An exposed stretch of β-strands poses an awkward chemical problem: small nonpolar side chains lie among long, charged ones, and a binder must compensate for the water it strips from every polar group. The target here was a family I36 peptidase inhibitor from Streptosporangiaceae, and the binder was a nanobody. Nothing was measured; all structures and effects on binding were predicted by a model.

Target sequence: MLAKITTALAVAASLALTPVAAHATATTATAKPNLRACYDGKCKLTLTKSVSFRVSSRFGITRLAIAFNSSTVKVRGTGAYVSSQAVLGRGSTGSVNGIGVRILSLSGSKAVLRLSPVR

Starting nanobody: QLQLQESGPGLVKPSETLSLTCTVSGGSISSDVYDWGWIRQPPGKGLEWIGHIFYDGDPNYNPSLENRVTISVDTSKNQFSLKLSSVTAADTAVYYCARFGLDFFFRPVMDVRGQGTLVTVSS

Numbering runs sequentially along each chain, without an antibody scheme. Each variant was made from the best design so far, the incumbent.

## Variant 1: D32W

My read on D32W, in CDR1, was a loss in predicted affinity. It replaced a small acid with a bulky indole, but neither the start nor the variant could be placed reliably on the target, so no contact explained the loss.

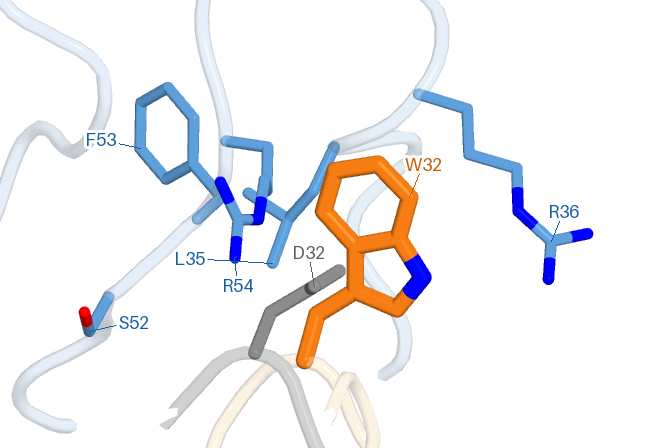
D32W is shown with target residues L35, R36 and S52 to R54, with the old side chain gray, the new one orange and the target's residues blue. In every panel, a dashed line is a polar contact in that particular model; a bond that most other predictions lack is treated as absent in the text.

## Variant 2: L102P

L102P, in CDR3, versus the incumbent: predicted binding favored the incumbent. Proline restricts the backbone and removes an amide hydrogen, but with the docking still uncertain, I could not tell whether either mattered.

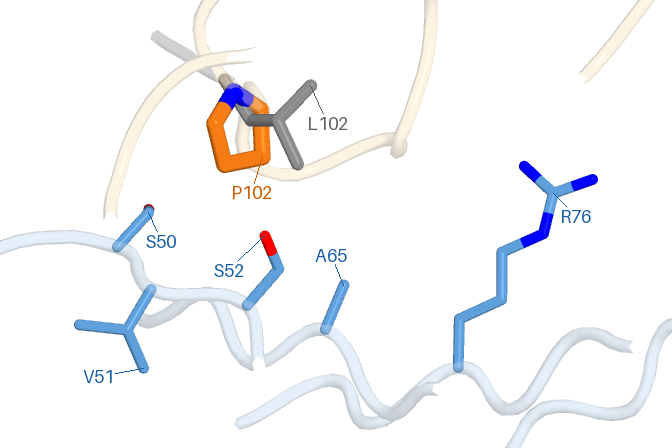
L102P is shown with target residues S50 to S52, A65 and R76.

## Variant 3: M110Y

Modelled with the target, the M110Y variant seemed no different as a binder. Exchanging a flexible thioether for a phenol in CDR3 left the placement unresolved, and the start remained the incumbent.

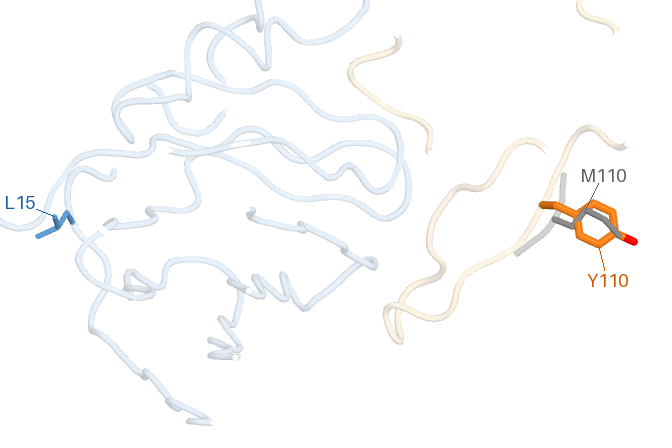
M110Y is shown with target residue L15.

## Variant 4: S30I and F54Y

I read S30I with F54Y as a gain in predicted affinity, and both were kept. A credible complex now emerged. In CDR2, Y54 lay against target S52 and R63 and hydrogen-bonded to S52, while I30 in CDR1 made no consistent contact. The new hydroxyl was a tempting explanation, but the mutations came together, so neither could take the credit.

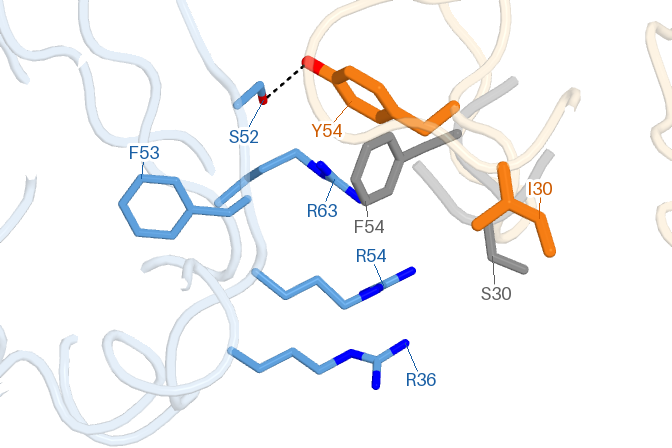
F54Y and S30I are shown with target residues R36, S52 to R54 and R63.

## Variant 5: D103F

D103F against the incumbent gave the incumbent a large advantage in computed binding. D103, in CDR3, had only grazed target S50 and A67, yet with phenylalanine there the complex became ill-defined. Such light contacts hardly explained the loss; perhaps the aspartate supported the loop's shape.

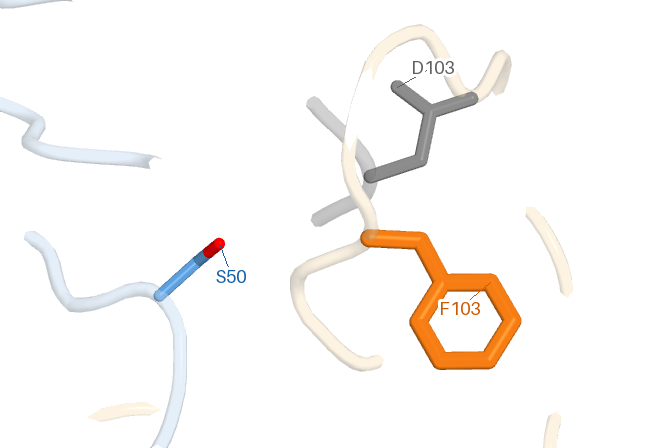
D103F, laid onto the earlier design's pose, is shown with target residue S50.

## Variant 6: D58M and F106R

The variant carrying D58M and F106R looked a far weaker binder in the model. D58 in CDR2 had formed a salt bridge with target R63, and F106 in CDR3 had rested on target A65, I66, A67, K74 and R76. Afterwards, no dependable placement remained. Removing an acid and adding a base could each be costly on this positively charged surface.

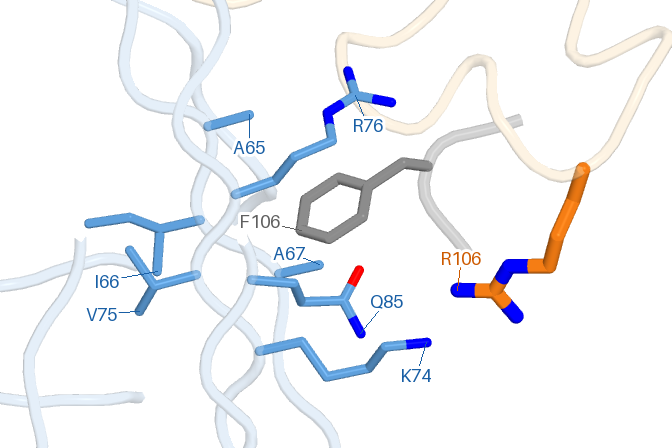
F106R, laid onto the earlier design's pose, is shown with target residues A65 to A67, K74 to R76 and Q85.

## Variant 7: F105N

My read on F105N was higher predicted affinity, and it was carried forward. The CDR3 phenylalanine had merely brushed target K74, whereas asparagine hydrogen-bonded to it. An amide oxygen presumably suited the lysine's charged tip better than an underused ring did.

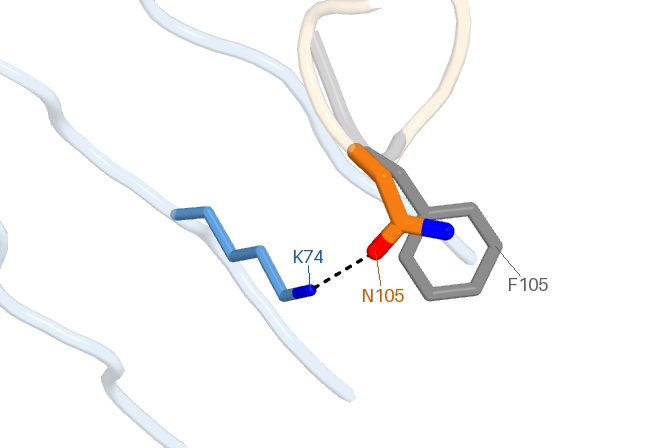
F105N is shown with target residue K74.

## Variant 8: V33D and D35S

V33D with D35S versus the incumbent: predicted binding strongly favored the variant, which took over. In CDR1, residue 33 leaned on target K49 before and after, and neither aspartate nor serine at 35 engaged the target steadily. The nanobody shifted, and its D58 gained packing against target R63. These modest contact changes did not account for so large a gain.

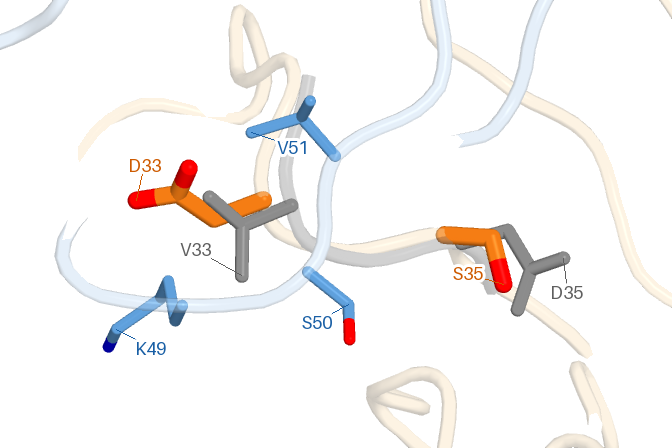
V33D and D35S are shown with target residues K49, S50 and V51.

## Variant 9: Y54F and F104L

With Y54F and F104L, the modelled nanobody appeared to bind far more weakly. Y54 had packed against target S52 and R63, while F104 in CDR3 had covered target A67, F68, N69, T72 and K74. The variant had no convincing docked position. The missing hydroxyl, the missing ring or both could have been responsible.

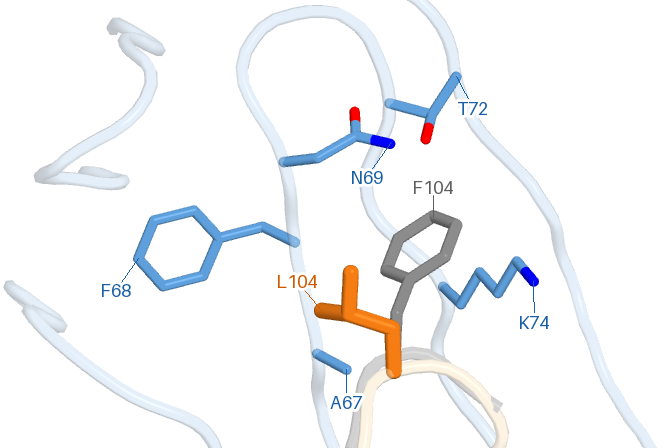
F104L is shown with target residues A67 to N69, T72 and K74.

## Variant 10: Y55T

I read Y55T as a large loss in computed affinity. The CDR2 tyrosine had only skimmed target R36, and threonine found no lasting partner. As the binder moved, its D33 gained a salt bridge to target K49, but its D32 lost a backbone-to-backbone hydrogen bond with target S52. The tyrosine may have helped position the neighboring loop.

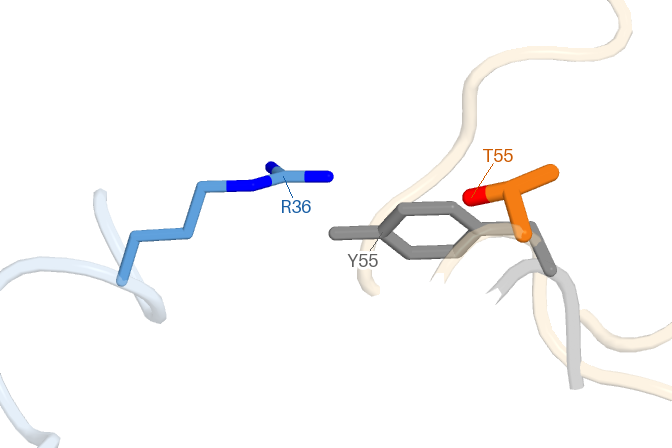
Y55T is shown with target residue R36.

## Variant 11: F106D

Between F106D and the incumbent, predicted binding favored the incumbent by a wide margin. The ring had spanned target A65 to A67 and K74 to R76; aspartate offered just a hydrogen bond to target Q85.

In the shifted complex, binder D32 and D33 gained salt bridges to target K32 and K49, respectively, and D32 a backbone hydrogen bond to target S52. However, binder Y34, L102 and N105 lost their hydrogen bonds to target K49, S50 and K74, respectively. The new polar contacts apparently could not replace the ring's packing and those bonds.

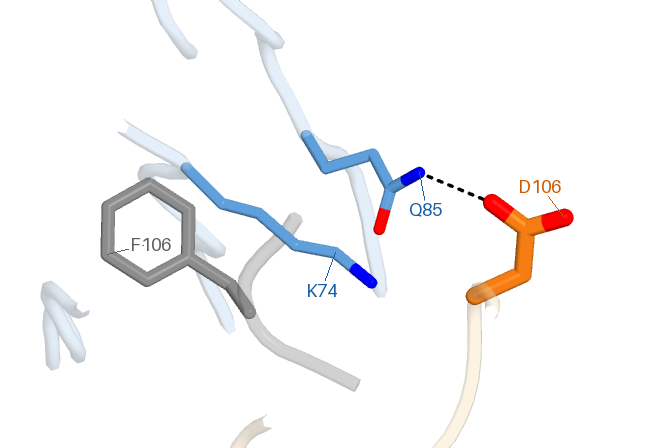
F106D is shown with target residues K74 and Q85, with the old binder laid onto the new pose.

## Variant 12: D33V

In the modelled complex, the D33V variant seemed a stronger binder, and it became the incumbent. Both residues packed against target K49, although the binder moved and its Y34 lost a hydrogen bond to that lysine. Valine may better suit the lysine's hydrocarbon stem.

This reversion left D35S as the only difference from variant 7, so the earlier gain could be assigned to the serine, probably acting indirectly.

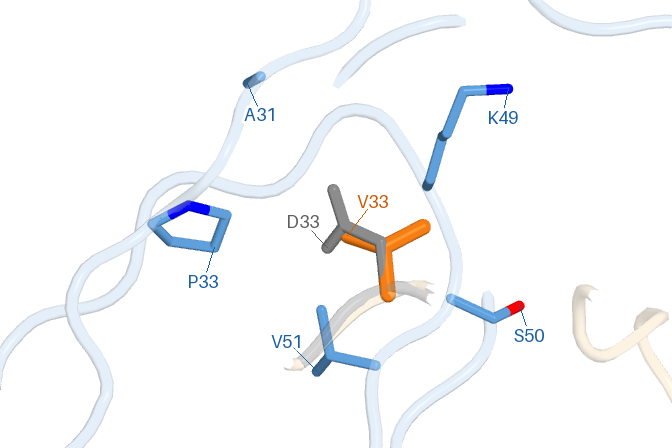
D33V is shown with target residues A31, P33 and K49 to V51, with the old binder laid onto the new pose.

## Variant 13: R107H

My read on R107H was no real change in predicted affinity, so arginine stayed. The binder shifted, but neither side chain at this CDR3 position held a target contact, which may explain the tolerance.

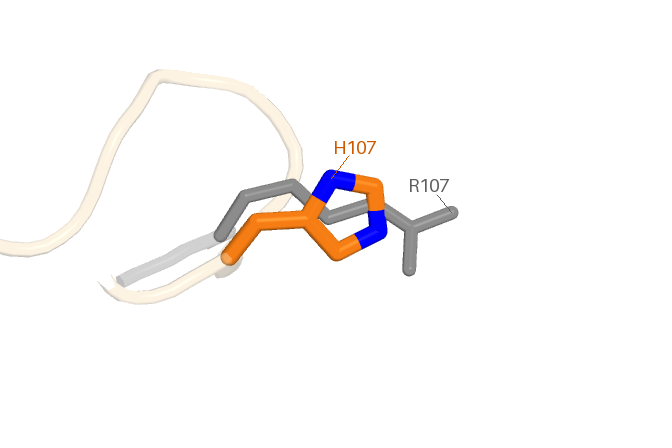
R107H is shown with the old binder laid onto the new pose and no target residue near enough to draw.

## Variant 14: V33I

V33I versus the incumbent was a tie in computed binding. With some repositioning, isoleucine kept the packing on target K49 and also reached target P33. The extra contact brought no evident benefit, and valine was retained.

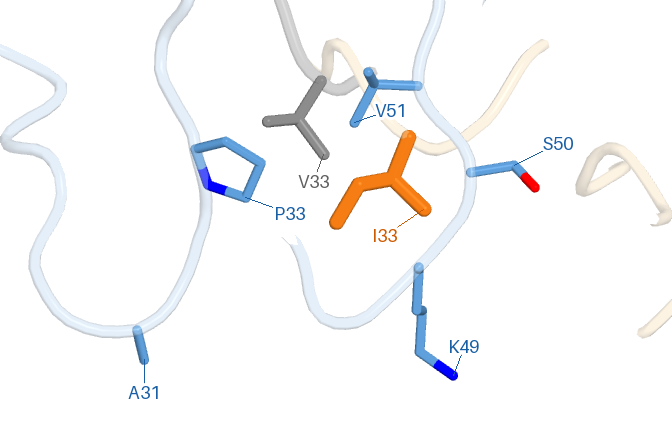
V33I is shown with target residues A31, P33 and K49 to V51.

## Variant 15: V109M

As modelled, the V109M variant seemed to bind about as well as the incumbent, and it was not adopted. The docking changed, but methionine at this CDR3 position, like valine, had no persistent target partner.

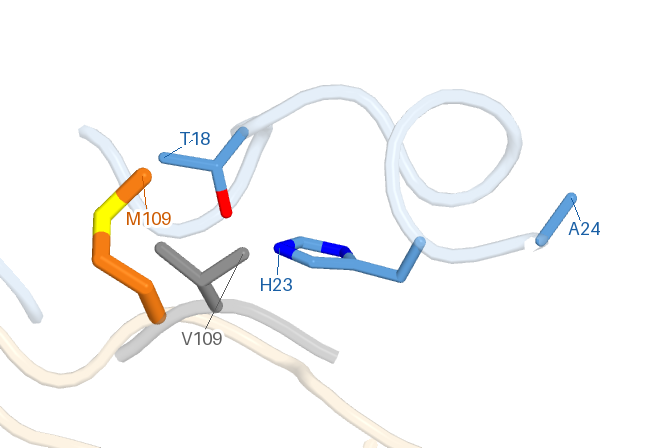
V109M is shown with target residues T18, H23 and A24.

## Variant 16: Y55W and D56Y

I read Y55W with D56Y as a loss in predicted affinity. In CDR2, D56 had formed salt bridges with target R54 and R63. Y56 gave these up, kept the backbone hydrogen bond to R54, added hydrogen bonds to target S52 and F53, and packed against all four. W55 lacked the tyrosine's faint contact with target R36.

As the binder shifted, its D58 gained a salt bridge to target R54 and its Y54 lost packing on target R63. I suspected that the lost charge outweighed the added contacts, but the tryptophan could also have been to blame.

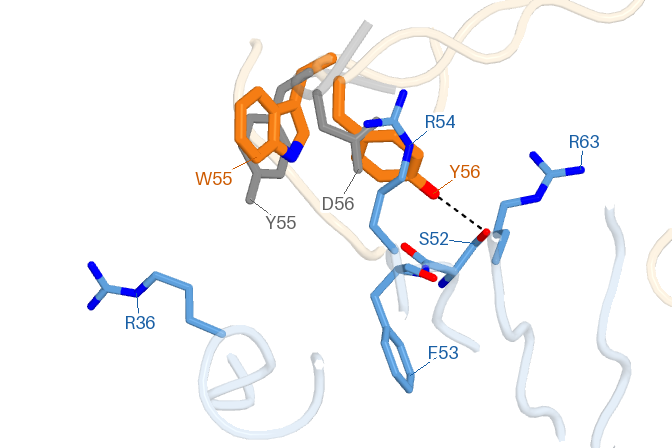
D56Y and Y55W are shown with target residues R36, S52 to R54 and R63.

## The resulting design

The best design was variant 12, carrying S30I, D35S, F54Y and F105N. It was predicted to bind far better than the start, through a confidently modelled interface.

Final nanobody: QLQLQESGPGLVKPSETLSLTCTVSGGSIISDVYSWGWIRQPPGKGLEWIGHIYYDGDPNYNPSLENRVTISVDTSKNQFSLKLSSVTAADTAVYYCARFGLDFNFRPVMDVRGQGTLVTVSS

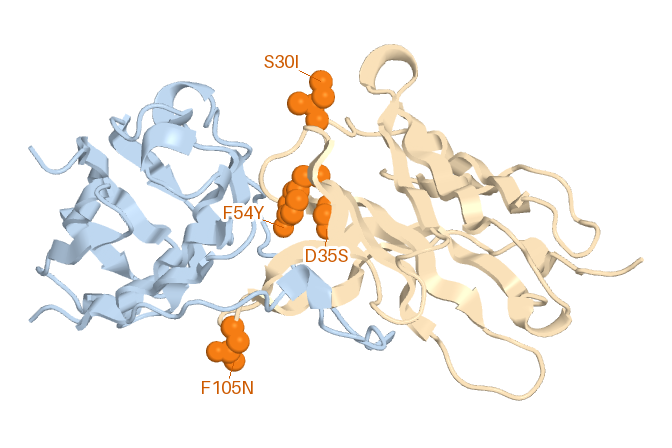
The final complex is shown with the target pale blue, the binder pale orange and the side chains that differ from the start as orange spheres.

## What this target wants

The predictions favored aromatic packing from CDR3 and acidic partners from CDR2. Binder F104 and F106 covered the strand surface around target A67 and K74, with the clearest evidence for F106, while polar N105 hydrogen-bonded to K74. Binder D56 paired with target R54 and R63, D58 with R63, and Y54 packed alongside, although these three positions were only ever mutated in combination with others.

Backbone hydrogen bonds tied binder D32 to target S52 and binder L102 to target S50. Elsewhere on the binder, the model preferred valine or isoleucine at 33, serine over aspartate at 35, and keeping Y55 and D103 despite their sparse contacts. It was indifferent to the mutations tried at 107 and 109. It disfavored a charge at 106, phenylalanine at 103 or 105, and both variants that removed a CDR2 acid.